Designing a minibinder against RNaseH

The target is RNaseH: MSKQRTLTMRDRQVLAQRWEAGDGAVNIAVELGFSPAAIYQELKRGSTGELDQNKRLKYDPEKGQAVYQANLRNRGRRPAARK

The starting minibinder is: DSDDIFSLYIKRKVGGWNYFQFKTKNGTIELAIQRNSDGSLVSVSAYVSPPSPFDEEKAIEKIKEMVRKYVPDFSDEDMRRLEERLREEFKKLQ

A model of the two together, with the target as the first chain:
């Protein structure tokens, strides 16, 4: 039973380099040790909204990390804060 | 032309995942299918980049055609589940 670790900034930088080079998300996921779903979610978090030369949304690793950290702050607090 | 999906496909087993990549007029649809060693479907993930209008029904039919061609042991039940998951994913991306 594998344990999913969280992406580091180093992981995000590798993702950004490989994504810009045109590599597929599944290949990147396996190389980094993550599920495809985890990589797809990260690509969405760090999407700049601009197209790259591969006709895909550019990924910004700093944005990805910032959005992830913001999401952590909000997760799990809403249900507990009701009390 | 009005075709959003051409049959450009890469099928690869990577860490237990069946990976498909489809080229469209405007971008790429990536599909990752996780199956047990006996071939039963575990999960489906899809990613469309960039988000753009496309005919979802034509895309689903093309994807099913390619999965049948390259994954011949994919049961009719698994194909129905794949179609259902694709509709869910495409709604999220559109």
């Amino acid at each position: 039973m594998s344990k999913q670790r969280t992406l580091t900034m180093r992981d995000r930088q590798v993702l950004a380099q490989r994504w810009e080079a045109g590599d597929g998300a599944v290949n990147i996921a396996v190389e980094l040790g993550f599920s495809p779903a985890a990589i797809y979610q990260e690509l969405k978090r760090g999407s700049t909204g601009e197209l790259d030369q591969n006709k895909r949304l550019k990924y910004d690793p700093e944005k990805g990390q910032a959005v992830y950290q913001a999401n952590l702050r909000n997760r799990g607090r809403r249900p507990a804060a009701r009390k | 032309d009005s075709d959003d999906i051409f049959s450009l496909y890469i099928k690869r087993k990577v860490g237990g995942w069946n990976y498909f990549q489809f080229k469209t007029k405007n971008g790429t649809i990536e599909l990752a299918i996780q199956r047990n060693s006996d071939g039963s479907l575990v999960s489906v993930s899809a990613y469309v980049s960039p988000p753009s209008p496309f005919d979802e029904e034509k895309a689903i039919e093309k994807i099913k055609e390619m999965v049948r061609k390259y994954v011949p042991d994919f049961s009719d039940e698994d194909m129905r589940r794949l179609e259902e998951r694709l509709r869910e994913e495409f709604k999220k991306l559109q």

All structures and outcomes here come from a structure prediction model, not from measurement, and real binding may differ.

What does L82I, in the binder's second helix, do to the starting design? The modelled interface is about the same, so the starting design remains the baseline, the best design so far. L82 has no stable contact with the target, and the mutant cannot be placed with confidence. An exchange of similar hydrophobic side chains away from the target probably has little to act on.

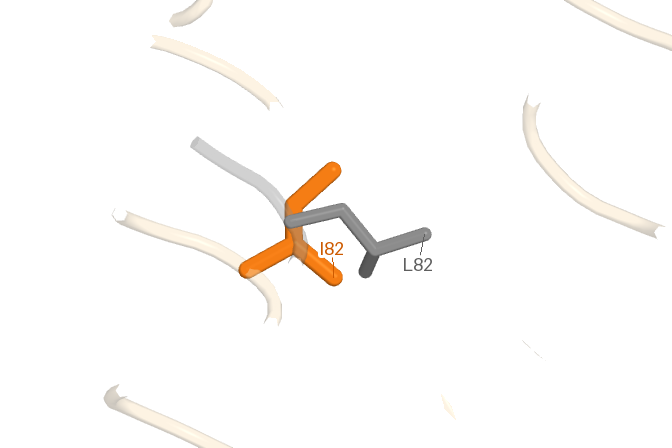
Binder swap L82I, with the old side chain gray and the new one orange; target residues, blue in these close-ups, are too distant to appear here. Only one of the repeated predictions is pictured each time, with dashes for its possible hydrogen bonds; only those that persist from model to model count as bonds in the text.

How does the binder fare with V14A in a loop, A32L in strand 3 and A46M in strand 4? The modelled interface deteriorates, and the swaps are dropped. In the baseline, V14 rests against target V30, A32 against target P36, and A46 grazes target Y40. The mutant has no reliable placement, but two larger side chains may crowd the target's helix while the smaller one gives up hydrophobic contact.

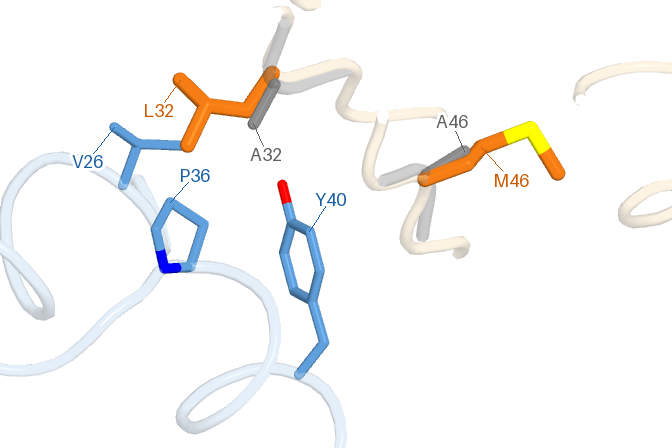
A32L and A46M, overlaid on the baseline pose, with target V26, P36 and Y40.

What if A46R in strand 4 comes with P51H in the following loop? This pair makes the modelled interface deteriorate, so the baseline stays. Binder A46 and P51 only brush target Y40 and L57, respectively, and the model is unsure where the mutant sits. Such light contacts do not explain the result.

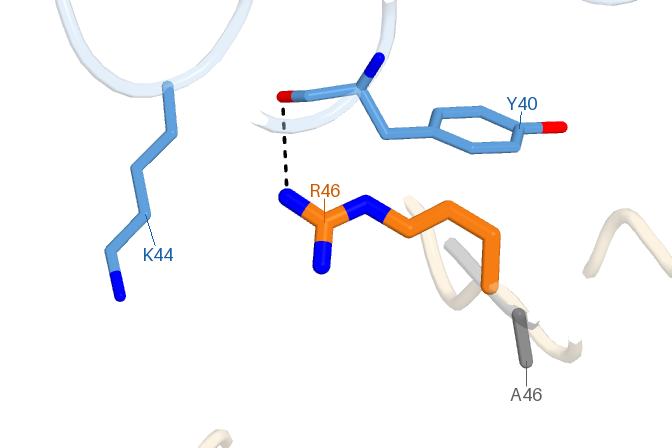
A46R with target Y40 and K44.

What comes of combining V14M with T28D in strand 3 and S45K in strand 4? The modelled interface deteriorates, and none is kept. Beforehand, V14 touches target V30, T28 just reaches target R56, and S45 lies against target Y40. The new contacts are uncertain. A long, charged lysine may fit poorly where a small serine meets an aromatic ring, though either of the other swaps could be responsible.

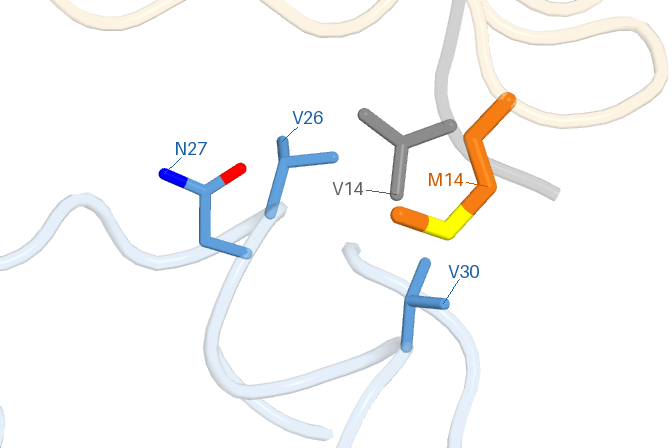
V14M, overlaid on the baseline pose, with target V26, N27 and V30.

What do two aspartates at the end of strand 4, S49D and P50D, bring? With them the modelled interface deteriorates, leaving the baseline as it is. Binder S49 lies against target R56 and hydrogen bonds to the backbone of target L57, while P50 nestles against target L51 and L57. The mutant finds no dependable pose. Leucines offer a carboxylate nothing in return for the water it must shed, so this patch plausibly prefers an uncharged partner.

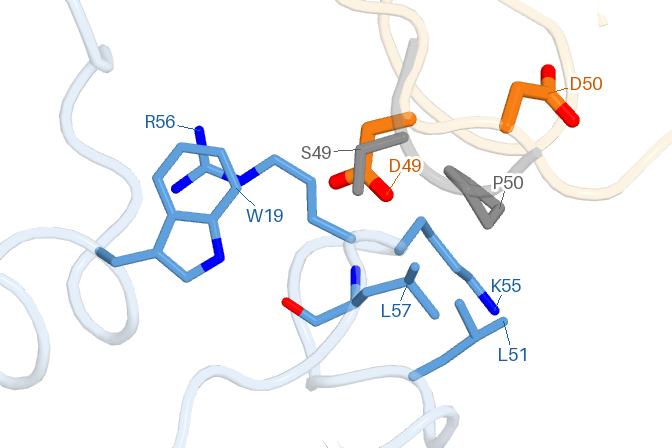
S49D and P50D, overlaid on the baseline pose, with target W19, L51, K55, R56 and L57.

How do G27A and E30K in strand 3 work out alongside S49T? The modelled interface deteriorates, and all three are set aside. In the baseline, E30 forms a salt bridge with target R56, hydrogen bonds to the backbone of target A25 and leans on target Y40. G27 skims target K55, and S49 meets target R56 and L57. The mutant cannot be placed reliably, but putting a positive charge near the target's arginine is a likely contributor.

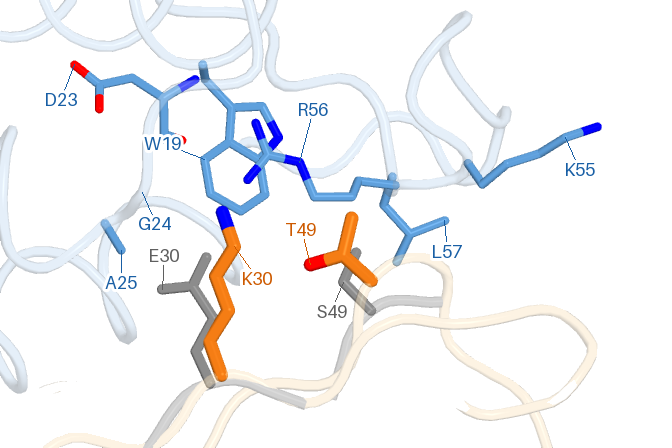
E30K and S49T, overlaid on the baseline pose, with target W19, D23, G24, A25, K55, R56 and L57.

What does T28Y do on its own? The modelled interface holds roughly level, and the baseline keeps its threonine. T28 hardly reaches target R56, whereas the tyrosine lies against it. Meanwhile binder E30 gains contact with target A25 but loses its salt bridge to R56, so the gains and the loss may cancel.

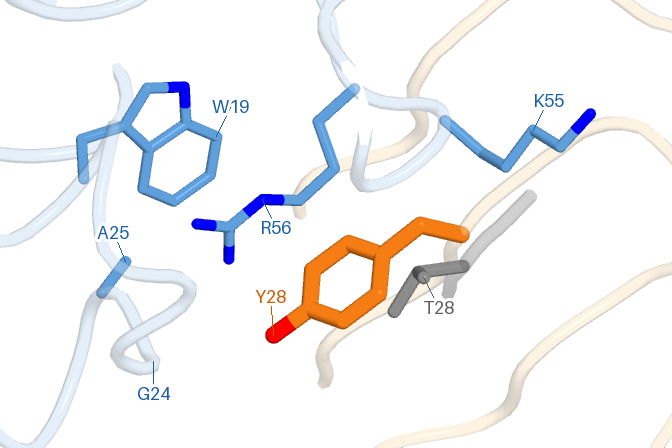
T28Y with target W19, G24, A25, K55 and R56.

What happens when E30W is paired with P50E? The modelled interface deteriorates, and the pair is discarded. No trustworthy pose emerges, but tryptophan cannot replace the salt bridge from E30 to target R56, and glutamate brings a charge to where P50 meets target L51 and L57. Either mismatch could account for the decline.

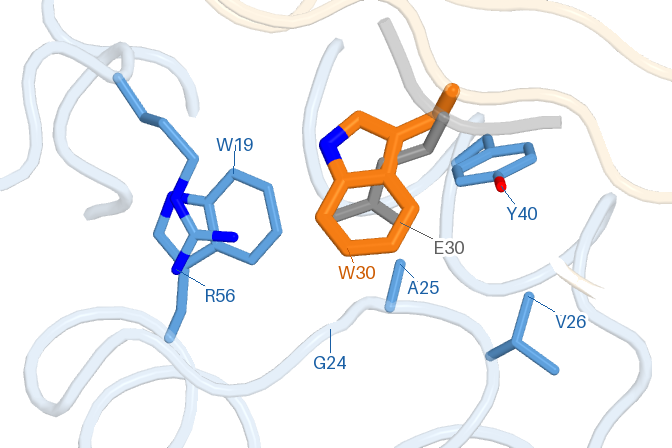
E30W, overlaid on the baseline pose, with target W19, G24, A25, V26, Y40 and R56.

Where do T28S, E30D and P51I take the design? The modelled interface improves, and this mutant becomes the baseline. S28 trades the threonine's faint contact with target R56 for a hydrogen bond to the backbone of target K55. The shorter D30 still touches target Y40, though in this model it lacks the glutamate's links to target A25 and R56. I51 has no stable contact where proline grazed target L57. Elsewhere, binder Y47 gains a hydrogen bond to the backbone of target L43. The new backbone bonds may outweigh the losses, but no single swap can take the credit.

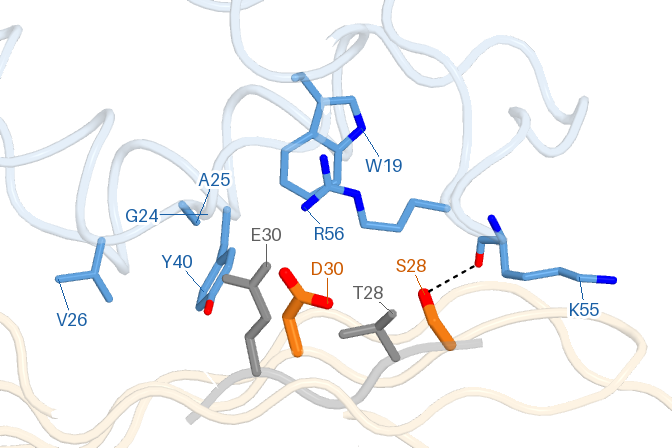
E30D and T28S with target W19, G24, A25, V26, Y40, K55 and R56.

How does this baseline respond to K23H and T24E in strand 2, together with A32M? The modelled interface deteriorates sharply, so none is carried forward. Before the swaps, K23 hydrogen bonds to the backbone of target N54, T24 brushes target K55, and A32 fits against target P36 and Y40. The mutant's position is uncertain. Both mutants that enlarge A32 do worse, which suggests a tight space there, although each carries other swaps.

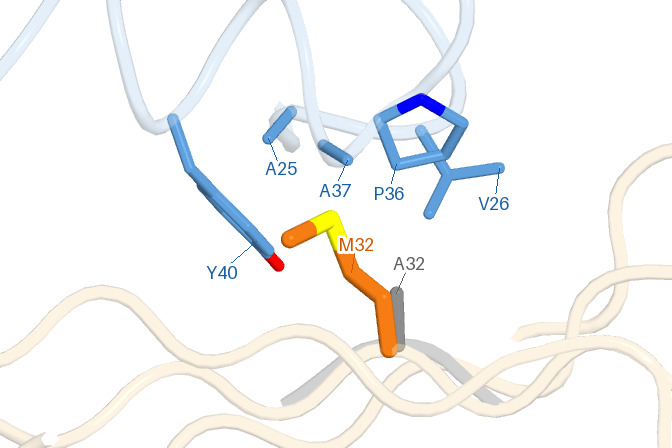
A32M, overlaid on the baseline pose, with target A25, V26, P36, A37 and Y40.

What follows from Y19W and Q21D in strand 2, plus G27Q? The modelled interface deteriorates greatly, and the baseline stands. Binder Y19 lies over target G24 and V26, Q21 just reaches target R56, and G27 skims target L51 and K55. Extra bulk at positions 19 and 27 might obstruct the fit, but without a reliable pose the cause stays open.

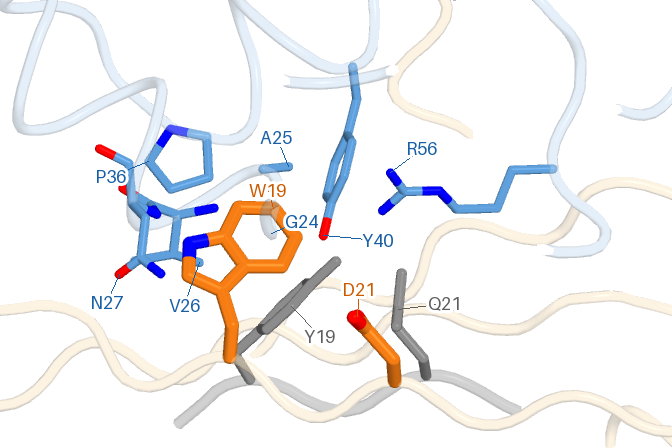
Y19W and Q21D, overlaid on the baseline pose, with target G24, A25, V26, N27, P36, Y40 and R56.

And what about Y19E alone? The modelled interface improves, and E19 joins the baseline. Glutamate keeps the tyrosine's contacts with target G24 and V26 and adds hydrogen bonds to the backbone of target A25 and V26. These residues begin a helix, where backbone NH groups typically lack partners and welcome a negative charge. The carboxylate probably caps that helix end, something neither tyrosine nor tryptophan is as well suited to do.

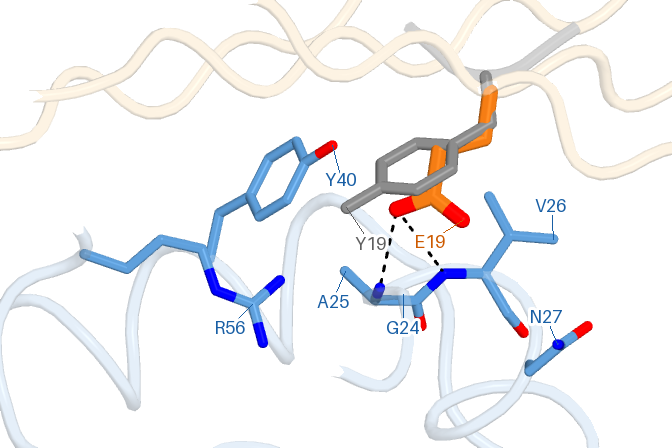
Y19E with target G24, A25, V26, N27, Y40 and R56.

What is the effect of K23Y with T24L? Together they improve the modelled interface, and both are kept. In the baseline, K23 now only grazes target N54, and T24 grazes target K55. Afterwards, Y23 rests against K55 and the backbone of L24 hydrogen bonds to it. An aromatic ring suits the long hydrocarbon stretch of a lysine, while leucine may help indirectly by positioning the binder's backbone. Their separate contributions are unknown.

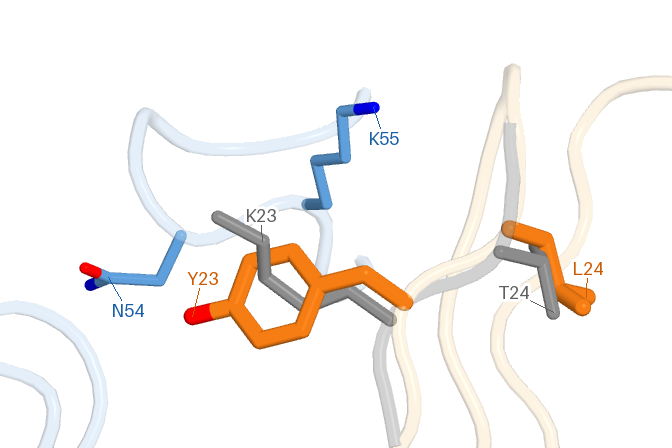
K23Y and T24L with target N54 and K55.

What does the loop swap S52A do? The modelled interface is essentially unchanged, and the baseline retains S52. Neither serine nor alanine makes lasting contact with the target here, so the hydroxyl appears to matter little.

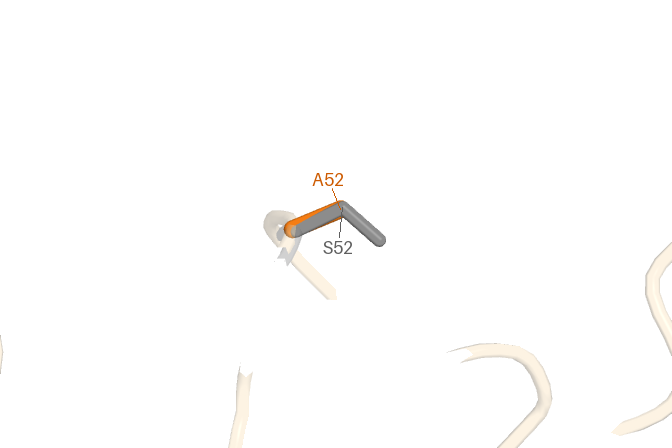
S52A, with no target residue near enough to draw.

How do S7E in strand 1 and K92E in the second helix play out? The modelled interface improves, and both enter the baseline. Binder K92 sits close to target K44, pairing two positive charges, whereas E92 forms a salt bridge with it. Position 7 has no stable target contact before or after. Turning repulsion into attraction is the likelier explanation, though the two swaps are not tested apart.

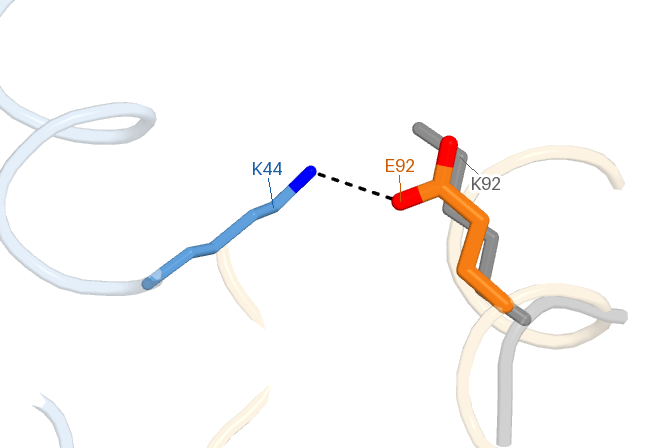
K92E with target K44.

What results from Y47R in strand 4 combined with E92Q? The modelled interface deteriorates severely, and neither is adopted. Binder Y47 sits among target W19, Y40, L43 and K44. Arginine still touches Y40 and L43, and hydrogen bonds to target S47 and the L43 backbone, but loses W19 and K44. Q92 reduces the salt bridge with K44 to a hydrogen bond. Binder S45 also loses target A37, and S49 its bond to the backbone of target L57. The new polar bonds apparently cannot make up for the lost aromatic packing and charge pairing, even though binder R85 no longer sits near the like charge of K44.

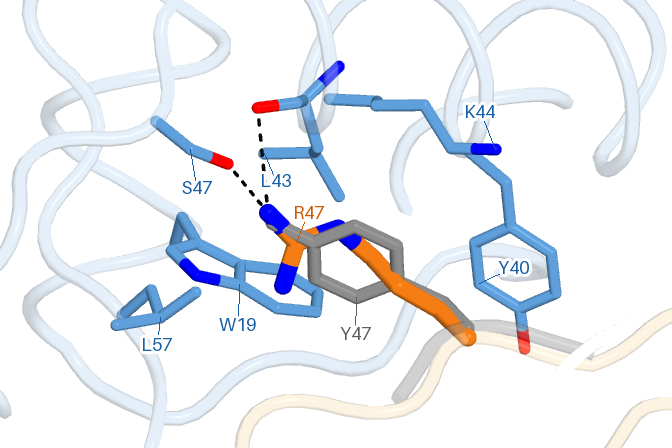
Y47R with target W19, Y40, L43, K44, S47 and L57.

What does trimming strand 4 with S45A and A46G do? The modelled interface deteriorates, so the baseline is retained. A45 touches target A37 and Y40 just as serine does, and G46 brushes Y40 just as alanine does, while binder V14 loses contact with target V26. The local contacts do not explain the decline, although glycine may loosen the strand.

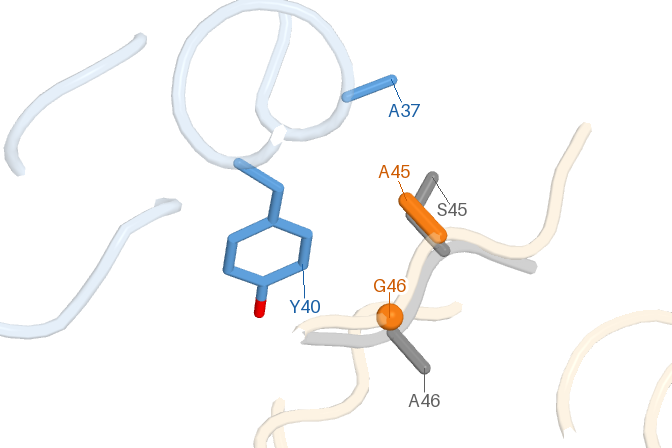
S45A and A46G with target A37 and Y40.

The best design overall carries S7E, Y19E, K23Y, T24L, T28S, E30D, P51I and K92E. Its modelled interface is greatly improved over the start and is predicted with confidence.

Its sequence is: DSDDIFELYIKRKVGGWNEFQFYLKNGSIDLAIQRNSDGSLVSVSAYVSPISPFDEEKAIEKIKEMVRKYVPDFSDEDMRRLEERLREEFKELQ

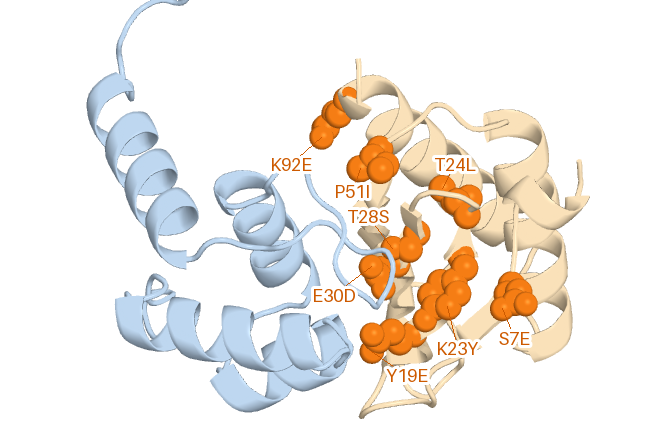
The final complex, with the target pale blue, the binder pale orange and the side chains that differ from the start as orange spheres.

Against this target, the predictions favor acidic side chains at three sites. Binder E19 meets the backbone of target A25 and V26, and is the only improvement traced to a single swap. Binder D30 forms a salt bridge with target R56 in the final model, and binder E89 and E92 both pair with target K44.

They also favor an aromatic residue at binder position 47, set among target W19, Y40, L43 and K44, with small residues such as A32 and S45 facing Y40, and alanine kept at 46. Hydrophobic binder residues cover other patches, with V14 and W17 on target V26, W17 on target P36, and I51 on target L51. The target's loop is held largely by hydrogen bonds, from binder S28 and the backbone of L24 and K25 to target K55, and from binder S49 to target L57.

The predictions lean against bulk at binder position 32, a positive or bulky residue at 30, acids at 49 and 50, arginine at 47, and a positive charge at 92. Each of these cautions comes from mutants with several swaps, so it is an inference about that position.